Researcher: The target is the type II methyltransferase M.MthZI from Methanothermobacter thermautotrophicus: MKTTHRIYFKNSADMNELKDKSINLVVTSPPYPMVEIWDRLFSELNPKIEETLIDEEDGLRSYNLMHEELEKVWHEVDRVTAPGGVVIINIGDATRKIGKKFQLYPNHVRTIDFFFDRGYQVLPFIIWRKQSNKPTKFMGSGMLPPNAYVTHEHEYILIFRKEGPRQFKTEEERKLRRESAYFWEERNQWFSDVWTDLTGVSQRLNHKNLRKRAAAYPFELAYRLINMYSIMGDWVLDPFLGTGTTMIAAACAGRNSIGYELDHNFKDLIESRINETLKLSNEIVMRRINDHIEFIREKNGKYYSENYKFKVTTRQEQDIRLYYPRTYKKIKNNEFEFFYQEVNPKKERQSKLNI

The starting nanobody, numbered sequentially along its chain, is: DVQLVESGGGLVQAGGSLRLSCAASGFSFSYDWMYWGRQAPGKGREWVSGIGGSGDYQAYASSVKGRFTISRDNAKNTLYLQMNNLKPEDTALYYCAMGESYGDYQRYFDYWGQGTQVTVSS

This is the structural model for those sequences.
Amino acid sequence: MKTTHRIYFKNSADMNELKDKSINLVVTSPPYPMVEIWDRLFSELNPKIEETLIDEEDGLRSYNLMHEELEKVWHEVDRVTAPGGVVIINIGDATRKIGKKFQLYPNHVRTIDFFFDRGYQVLPFIIWRKQSNKPTKFMGSGMLPPNAYVTHEHEYILIFRKEGPRQFKTEEERKLRRESAYFWEERNQWFSDVWTDLTGVSQRLNHKNLRKRAAAYPFELAYRLINMYSIMGDWVLDPFLGTGTTMIAAACAGRNSIGYELDHNFKDLIESRINETLKLSNEIVMRRINDHIEFIREKNGKYYSENYKFKVTTRQEQDIRLYYPRTYKKIKNNEFEFFYQEVNPKKERQSKLNI
Amino acid sequence: DVQLVESGGGLVQAGGSLRLSCAASGFSFSYDWMYWGRQAPGKGREWVSGIGGSGDYQAYASSVKGRFTISRDNAKNTLYLQMNNLKPEDTALYYCAMGESYGDYQRYFDYWGQGTQVTVSS
Repeated sequence: MKTTHRIYFKNSADMNELKDKSINLVVTSPPYPMVEIWDRLFSELNPKIEETLIDEEDGLRSYNLMHEELEKVWHEVDRVTAPGGVVIINIGDATRKIGKKFQLYPNHVRTIDFFFDRGYQVLPFIIWRKQSNKPTKFMGSGMLPPNAYVTHEHEYILIFRKEGPRQFKTEEERKLRRESAYFWEERNQWFSDVWTDLTGVSQRLNHKNLRKRAAAYPFELAYRLINMYSIMGDWVLDPFLGTGTTMIAAACAGRNSIGYELDHNFKDLIESRINETLKLSNEIVMRRINDHIEFIREKNGKYYSENYKFKVTTRQEQDIRLYYPRTYKKIKNNEFEFFYQEVNPKKERQSKLNI
Repeated sequence: DVQLVESGGGLVQAGGSLRLSCAASGFSFSYDWMYWGRQAPGKGREWVSGIGGSGDYQAYASSVKGRFTISRDNAKNTLYLQMNNLKPEDTALYYCAMGESYGDYQRYFDYWGQGTQVTVSS
């Protein structure tokens, strides 16, 4: 088993390297319109935006112009997404004071409207609870009504599907689908419309267990979504790749990937993070097996996995196979091939007793 | 409370060297990627270098590779940037950062230092 991963260092408003209808899953998080750290980025893309923020103090116009820049990317996402493909966008609304006016700028609404107007099915999506590092920043009048404000502590994981449910027409595709299944208890945890178990930096900063750190919060977010909405061998796209988390998660899940990143300086970081993840990849993937063994230990499971010699809760879990990337090679300057090995729970149990 | 405090900046002539330090407190330092970034006057923030928790994996922006060396001392909770063969283009406020987030373009760090100024004169 092998997968292919490509990085294009350019603005993803133009993805001409990708053919129409070639992508099975998009998992991405764009720069959030009206969040101050992105003002310079958006103003470089459209200098009118700086004028509307500073000279005109016109928050609504700034918000609209920033979304017009993102919508160039969403147009390309629409073009490259295959029928039955899924588009997942992690986006947060912005609370911001422009001039003397404070309000929430509803980025999730504008994003939903874009895909809904183009015939996508809006699927049940996830509210991701992220506690604020600055819970008092926009309190308004504090304890004095009616000008106090709610603390904004969540983001959205919006989920869209193009042209109805995907079909699996060949026996090979159906076999890969069965092997790509997730455990019953993972389904119960992952397919919740509110996520609170992927908390921000404070949870990570208090961790003392090295093994738990191998599935750090940014990785776990992408890894869940990829396992939930794709099968092994699928093509995953991130038009805002950043530090490479989606590509690394796709590799650990046995999916191919393509990333776009404007800043070429991230090239070395992405490769270095790939190398670190490969050292940890067996442990990352084996955690799912170990969690299942712990879950099923006291359950009266009705079905059996011959692949891994343990009970499972449902018939659909019987054919699960997990693979981890063992090595990679660089094919071109920004293209990688990953080579896989199937996990071995028997070897893991035999190696001890270990920690 | 997470705190990141940079030091070691100053004025240096082109071709010179400086060593920056970032003292970290309020968290378990040895498990996270740590980063250096910089911001020149009138420019956006620029990623400079990163190092993994163990120190075994490093990465550099192309403009500094071969001239800058990132390191960490996990026993002292301290991040370093050795800057050699400095150029006027390296003039910037240098800051350390950590706490990668998936959201917001994956370039948002939850914690930043206040920065230390580096000025390279010709």

Modeller: All the structures and binding effects we discuss are computed predictions, not measurements.

Researcher: Binder Phe27 rests on target Leu205, and binder Gln106 hydrogen-bonds to target Asp238. Would phenylalanine 27 to tyrosine plus glutamine 106 to tyrosine strengthen binding?

Modeller: No, predicted binding stays about the same, so the start remains the current lead. Tyr27 meets target Val201 and Leu205, and Tyr106 meets target Ile37 and Trp38. The pose shifts and a salt bridge to target Arg204 disappears, perhaps offsetting those gains.

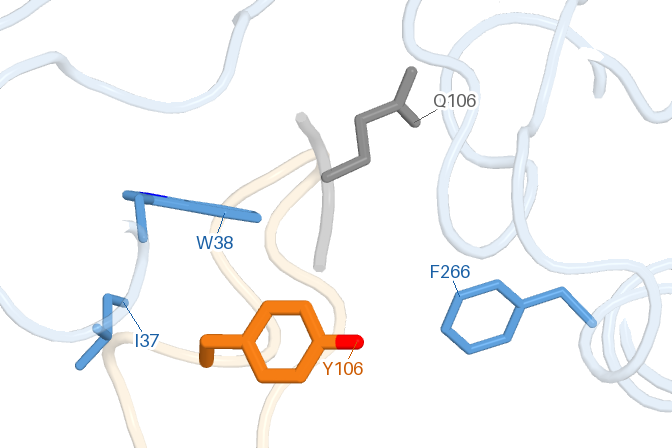
Glutamine 106 to tyrosine, with the old side chain overlaid in gray, the new in orange, and target Ile37, Trp38 and Phe266 in blue. Each close-up shows one of several predicted models, with close polar atoms joined by dashes; a bond that most other predictions lack is treated as absent in the text.

Researcher: Binder Gly52 grazes target Glu276, and the backbone of binder Gln58 hydrogen-bonds to target Ser272. How does glycine 52 to serine with glutamine 58 to threonine fare?

Modeller: It fares better in the predictions and becomes the current lead. Both positions keep their contacts, which leaves the gain unexplained, and neither substitution can be credited alone.

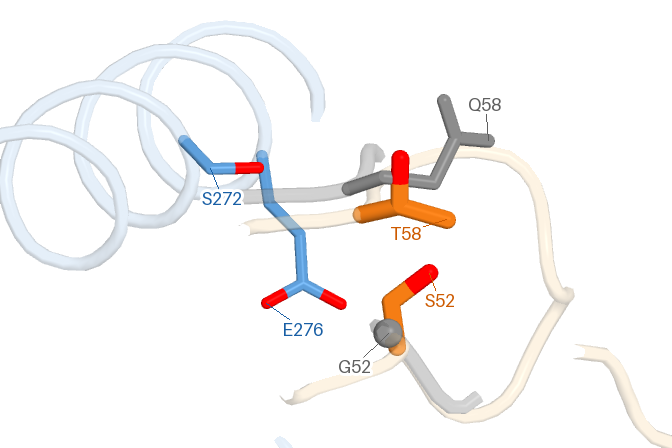
Glycine 52 to serine and glutamine 58 to threonine, with target Ser272 and Glu276.

Researcher: Binder Tyr35 lies against target Leu269. What happens to affinity with tyrosine 35 to phenylalanine?

Modeller: Predicted affinity holds steady, so tyrosine stays. The pose shifts, but the ring still meets Leu269, suggesting the hydroxyl matters little.

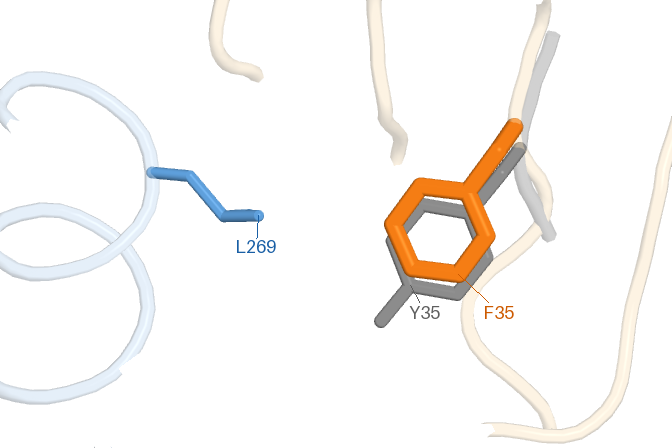
Tyrosine 35 to phenylalanine, with target Leu269.

Researcher: Binder Arg107, in CDR3, brushes target Trp38. How does arginine 107 to leucine alter the interaction?

Modeller: The modelled interaction is diminished, and arginine is kept. In a shifted pose, leucine only skims target Ile37 and Phe266, and binder Asp104 loses its packing against target Trp38. The charge may matter, since this arginine pairs with target Asp263 in the starting design.

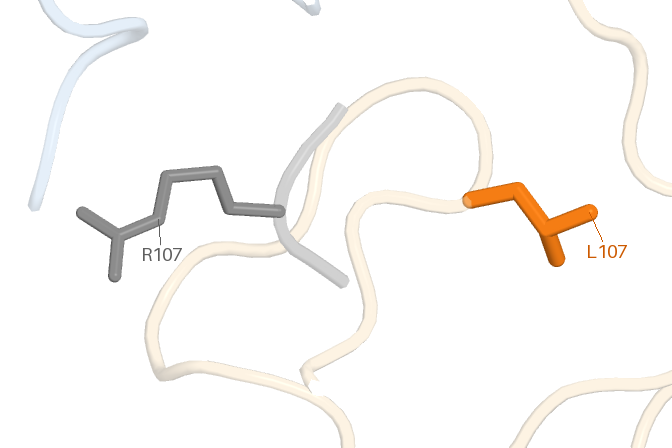
Arginine 107 to leucine, with the old binder overlaid on the new pose.

Researcher: Binder Ser101 lightly touches target Tyr217 and Pro218, while binder Asp104 sits against target Trp38. Would serine 101 to threonine plus aspartate 104 to serine strengthen binding?

Modeller: Yes, it is predicted to get stronger, and both join the current lead. Thr101 grazes target Lys130 and Tyr217, and Ser104 grazes target Ser29, Trp38 and Phe240. Nearby, binder Tyr105 gains contact with target Pro31, and binder Arg107 with target Asp263 and Phe266. Removing a charge beside aromatic rings may help the loop settle, though the substitutions' effects cannot be separated.

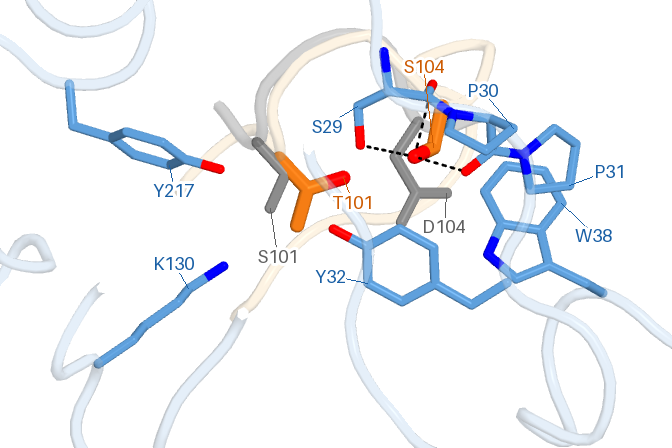
Serine 101 to threonine and aspartate 104 to serine, with target residues including Ser29, Trp38, Lys130 and Tyr217.

Researcher: Binder Ser28, in CDR1, just reaches target Leu205. How does serine 28 to isoleucine compare with the current lead?

Modeller: It fares about equally in the predictions and is set aside. Isoleucine lies against target Asn206 and Lys208, but packing on target Val201, Arg213 and Pro31 is lost elsewhere, possibly an even trade.

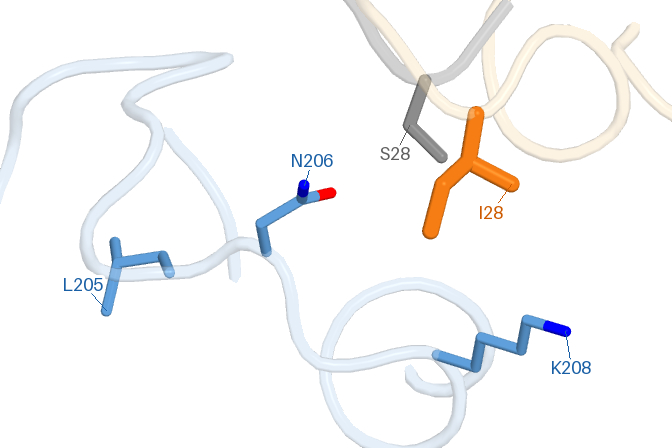
Serine 28 to isoleucine, with target Leu205, Asn206 and Lys208.

Researcher: Binder Gln106 now only brushes target Phe266. What does glutamine 106 to threonine do to affinity?

Modeller: Computed affinity holds steady, and the current lead stands. Threonine finds no lasting target contact, suggesting the glutamine contributes little.

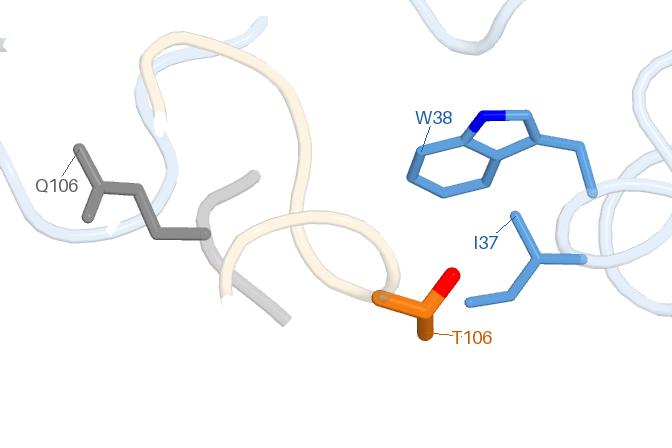
Glutamine 106 to threonine, overlaid on the new pose, with target Ile37 and Trp38.

Researcher: Binder Thr101 skims target Lys130 and Tyr217. How does threonine 101 to isoleucine alter the interaction?

Modeller: It leaves the predicted interaction essentially unaltered, so threonine stays. Isoleucine makes only glancing contact with target Ile37 and Tyr217, so its extra hydrophobic surface probably goes unused.

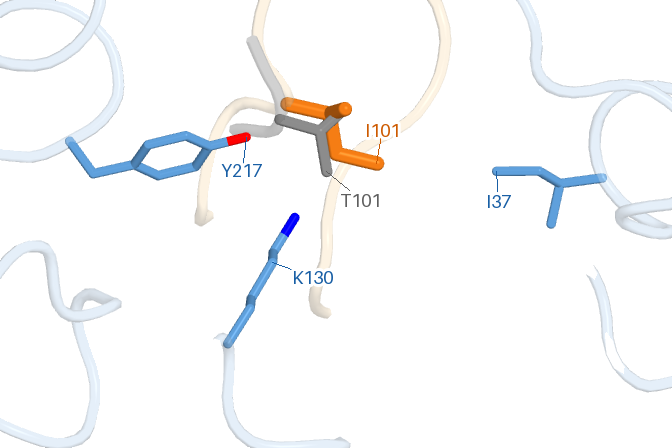
Threonine 101 to isoleucine, with target Ile37, Lys130 and Tyr217.

Researcher: Back at binder Gln106, with its faint contact to target Phe266, would glutamine 106 to alanine strengthen binding?

Modeller: Yes, slightly, according to the prediction, and this design becomes the current lead. Alanine tucks against target Thr243, while binder Tyr31 gains a hydrogen bond to the backbone of target Lys208 and binder Asp32 a salt bridge to target Arg213. The benefit may partly reflect these distant adjustments.

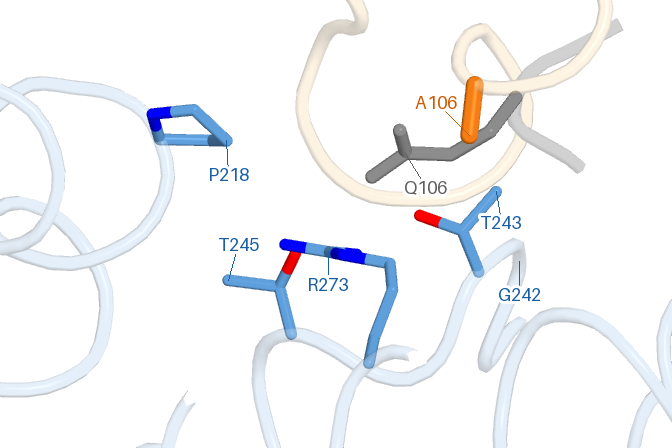
Glutamine 106 to alanine, with target residues including Gly242, Thr243 and Thr245.

Researcher: Binder Ala106 rests on target Thr243, and binder Asp110 on target Val201. How does alanine 106 to leucine with aspartate 110 to threonine fare?

Modeller: About equally in the predictions, so neither is carried forward. Leucine spans target Gly242, Thr243 and Phe266, and threonine still meets Val201. Binder Tyr31 loses contacts with target Lys208 and Arg213, which may cancel the added packing.

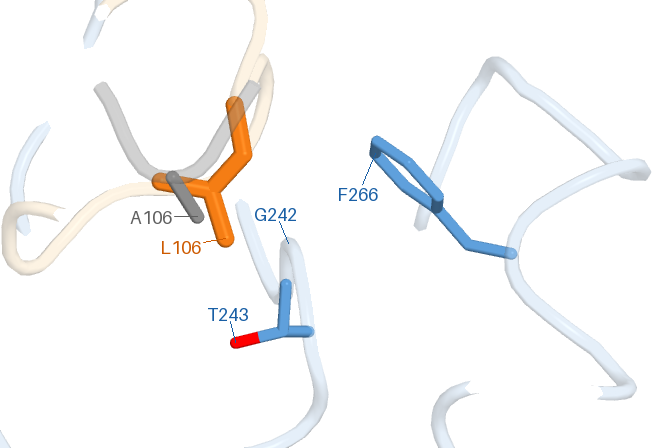
Alanine 106 to leucine, with target Gly242, Thr243 and Phe266.

Researcher: Binder Gly99 sits at the edge of target Val201 and Arg204. What happens to affinity with glycine 99 to tyrosine?

Modeller: Predicted affinity falls sharply, and glycine stays. Tyrosine reaches target Thr243, while binder Tyr31 loses contacts with target Lys208 and Arg213. The previous design tolerates those same losses, so contacts alone don't explain this. CDR3 may need glycine's small size or backbone freedom here.

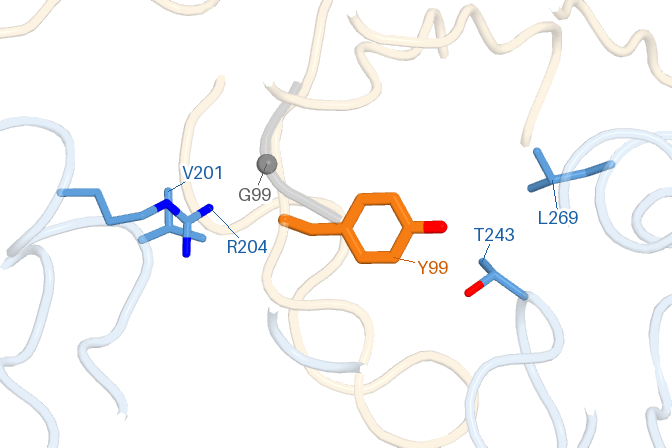
Glycine 99 to tyrosine, with target Val201, Arg204, Thr243 and Leu269.

Researcher: Binder Gly103 lightly contacts target Ser29, Phe240, Leu241 and Gly242. How does glycine 103 to leucine alter the interaction?

Modeller: The modelled interaction is about as strong, so the current lead stands. Leucine fits against target Ser29, Pro30, Tyr32 and Trp38, but binder Asp32 loses its salt bridges to target Arg204 and Arg213, plausibly balancing the gain.

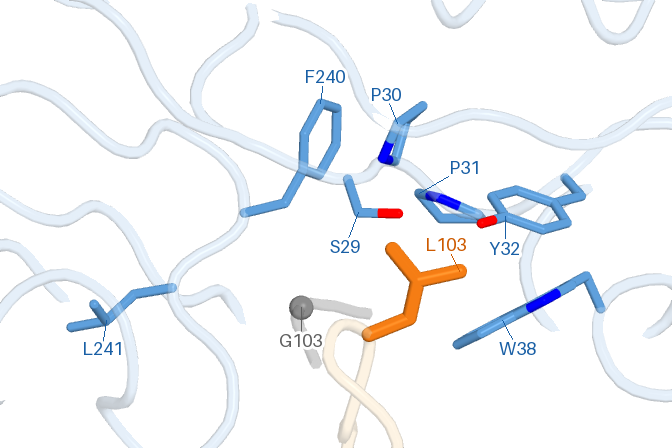
Glycine 103 to leucine, with target residues including Ser29, Pro30, Tyr32 and Trp38.

Researcher: Binder Ser52, in CDR2, grazes target Glu276. Would serine 52 to isoleucine strengthen binding?

Modeller: No, it is predicted to weaken greatly, so serine stays. No reliable binding arrangement emerges, leaving no contacts to interpret. Since glycine and serine both fit, a bulky, branched side chain may crowd this spot.

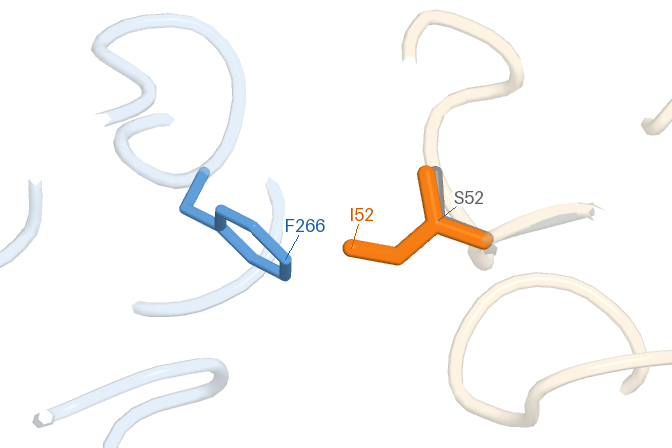
Serine 52 to isoleucine, overlaid on the new pose, with target Phe266.

Researcher: Binder Trp33 lies across target Leu269, Ser272, Arg273 and Glu276, and hydrogen-bonds to that glutamate. How does tryptophan 33 to methionine fare?

Modeller: Far worse in the predictions, so tryptophan is kept. The binder can no longer be placed with confidence. Methionine lacks the broad ring and its hydrogen-bond donor, which likely anchor the binder on this helix.

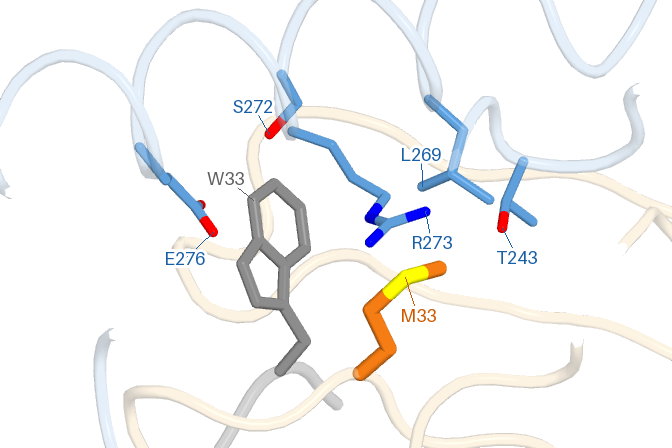
Tryptophan 33 to methionine, with target Thr243, Leu269, Ser272, Arg273 and Glu276.

Researcher: Which design is best overall?

Modeller: The one carrying Ser52, Thr58, Thr101, Ser104 and Ala106. Its predicted binding is far better than the start's, with moderate confidence in the interface: DVQLVESGGGLVQAGGSLRLSCAASGFSFSYDWMYWGRQAPGKGREWVSGISGSGDYTAYASSVKGRFTISRDNAKNTLYLQMNNLKPEDTALYYCAMGETYGSYARYFDYWGQGTQVTVSS

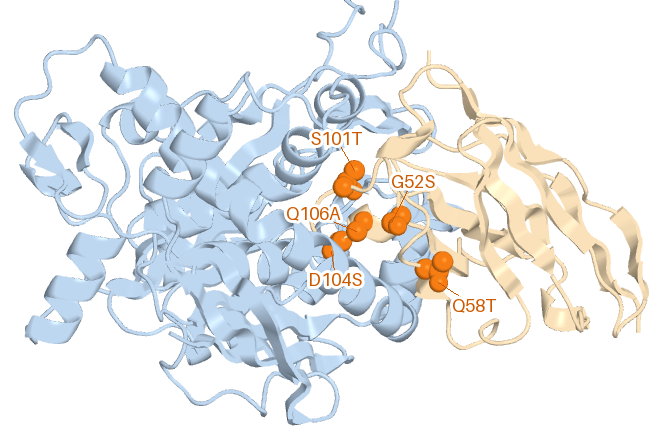
The whole final complex, with the target pale blue, the binder pale orange and side chains that differ from the start as orange spheres.

Researcher: What does this target want from a binder?

Modeller: The predictions favor aromatic side chains along the target helix from Asn265 to Lys279: binder Trp33, supported by Trp47, Tyr57 and a ring at 35. In CDR3, Tyr102 packs among target Tyr217, Leu221 and Ala222 and hydrogen-bonds to target Thr246, while binder Tyr105 and Tyr108 cover target Ile37 and Trp38. Complementary charges add support: binder Asp32 pairs with target Arg204 and Arg213, binder Glu100 with target Arg273, and binder Lys65 with target Asp268.

Around these, the predictions favor small binder residues: Ser52 together with Thr58, Thr101 together with Ser104, and marginally alanine at the tolerant position 106. They argue against bulk at 52 or 99, methionine at 33 and leucine at 107. Extra hydrophobic contact, as at 28 or 103, brings no predicted gain when other contacts give way.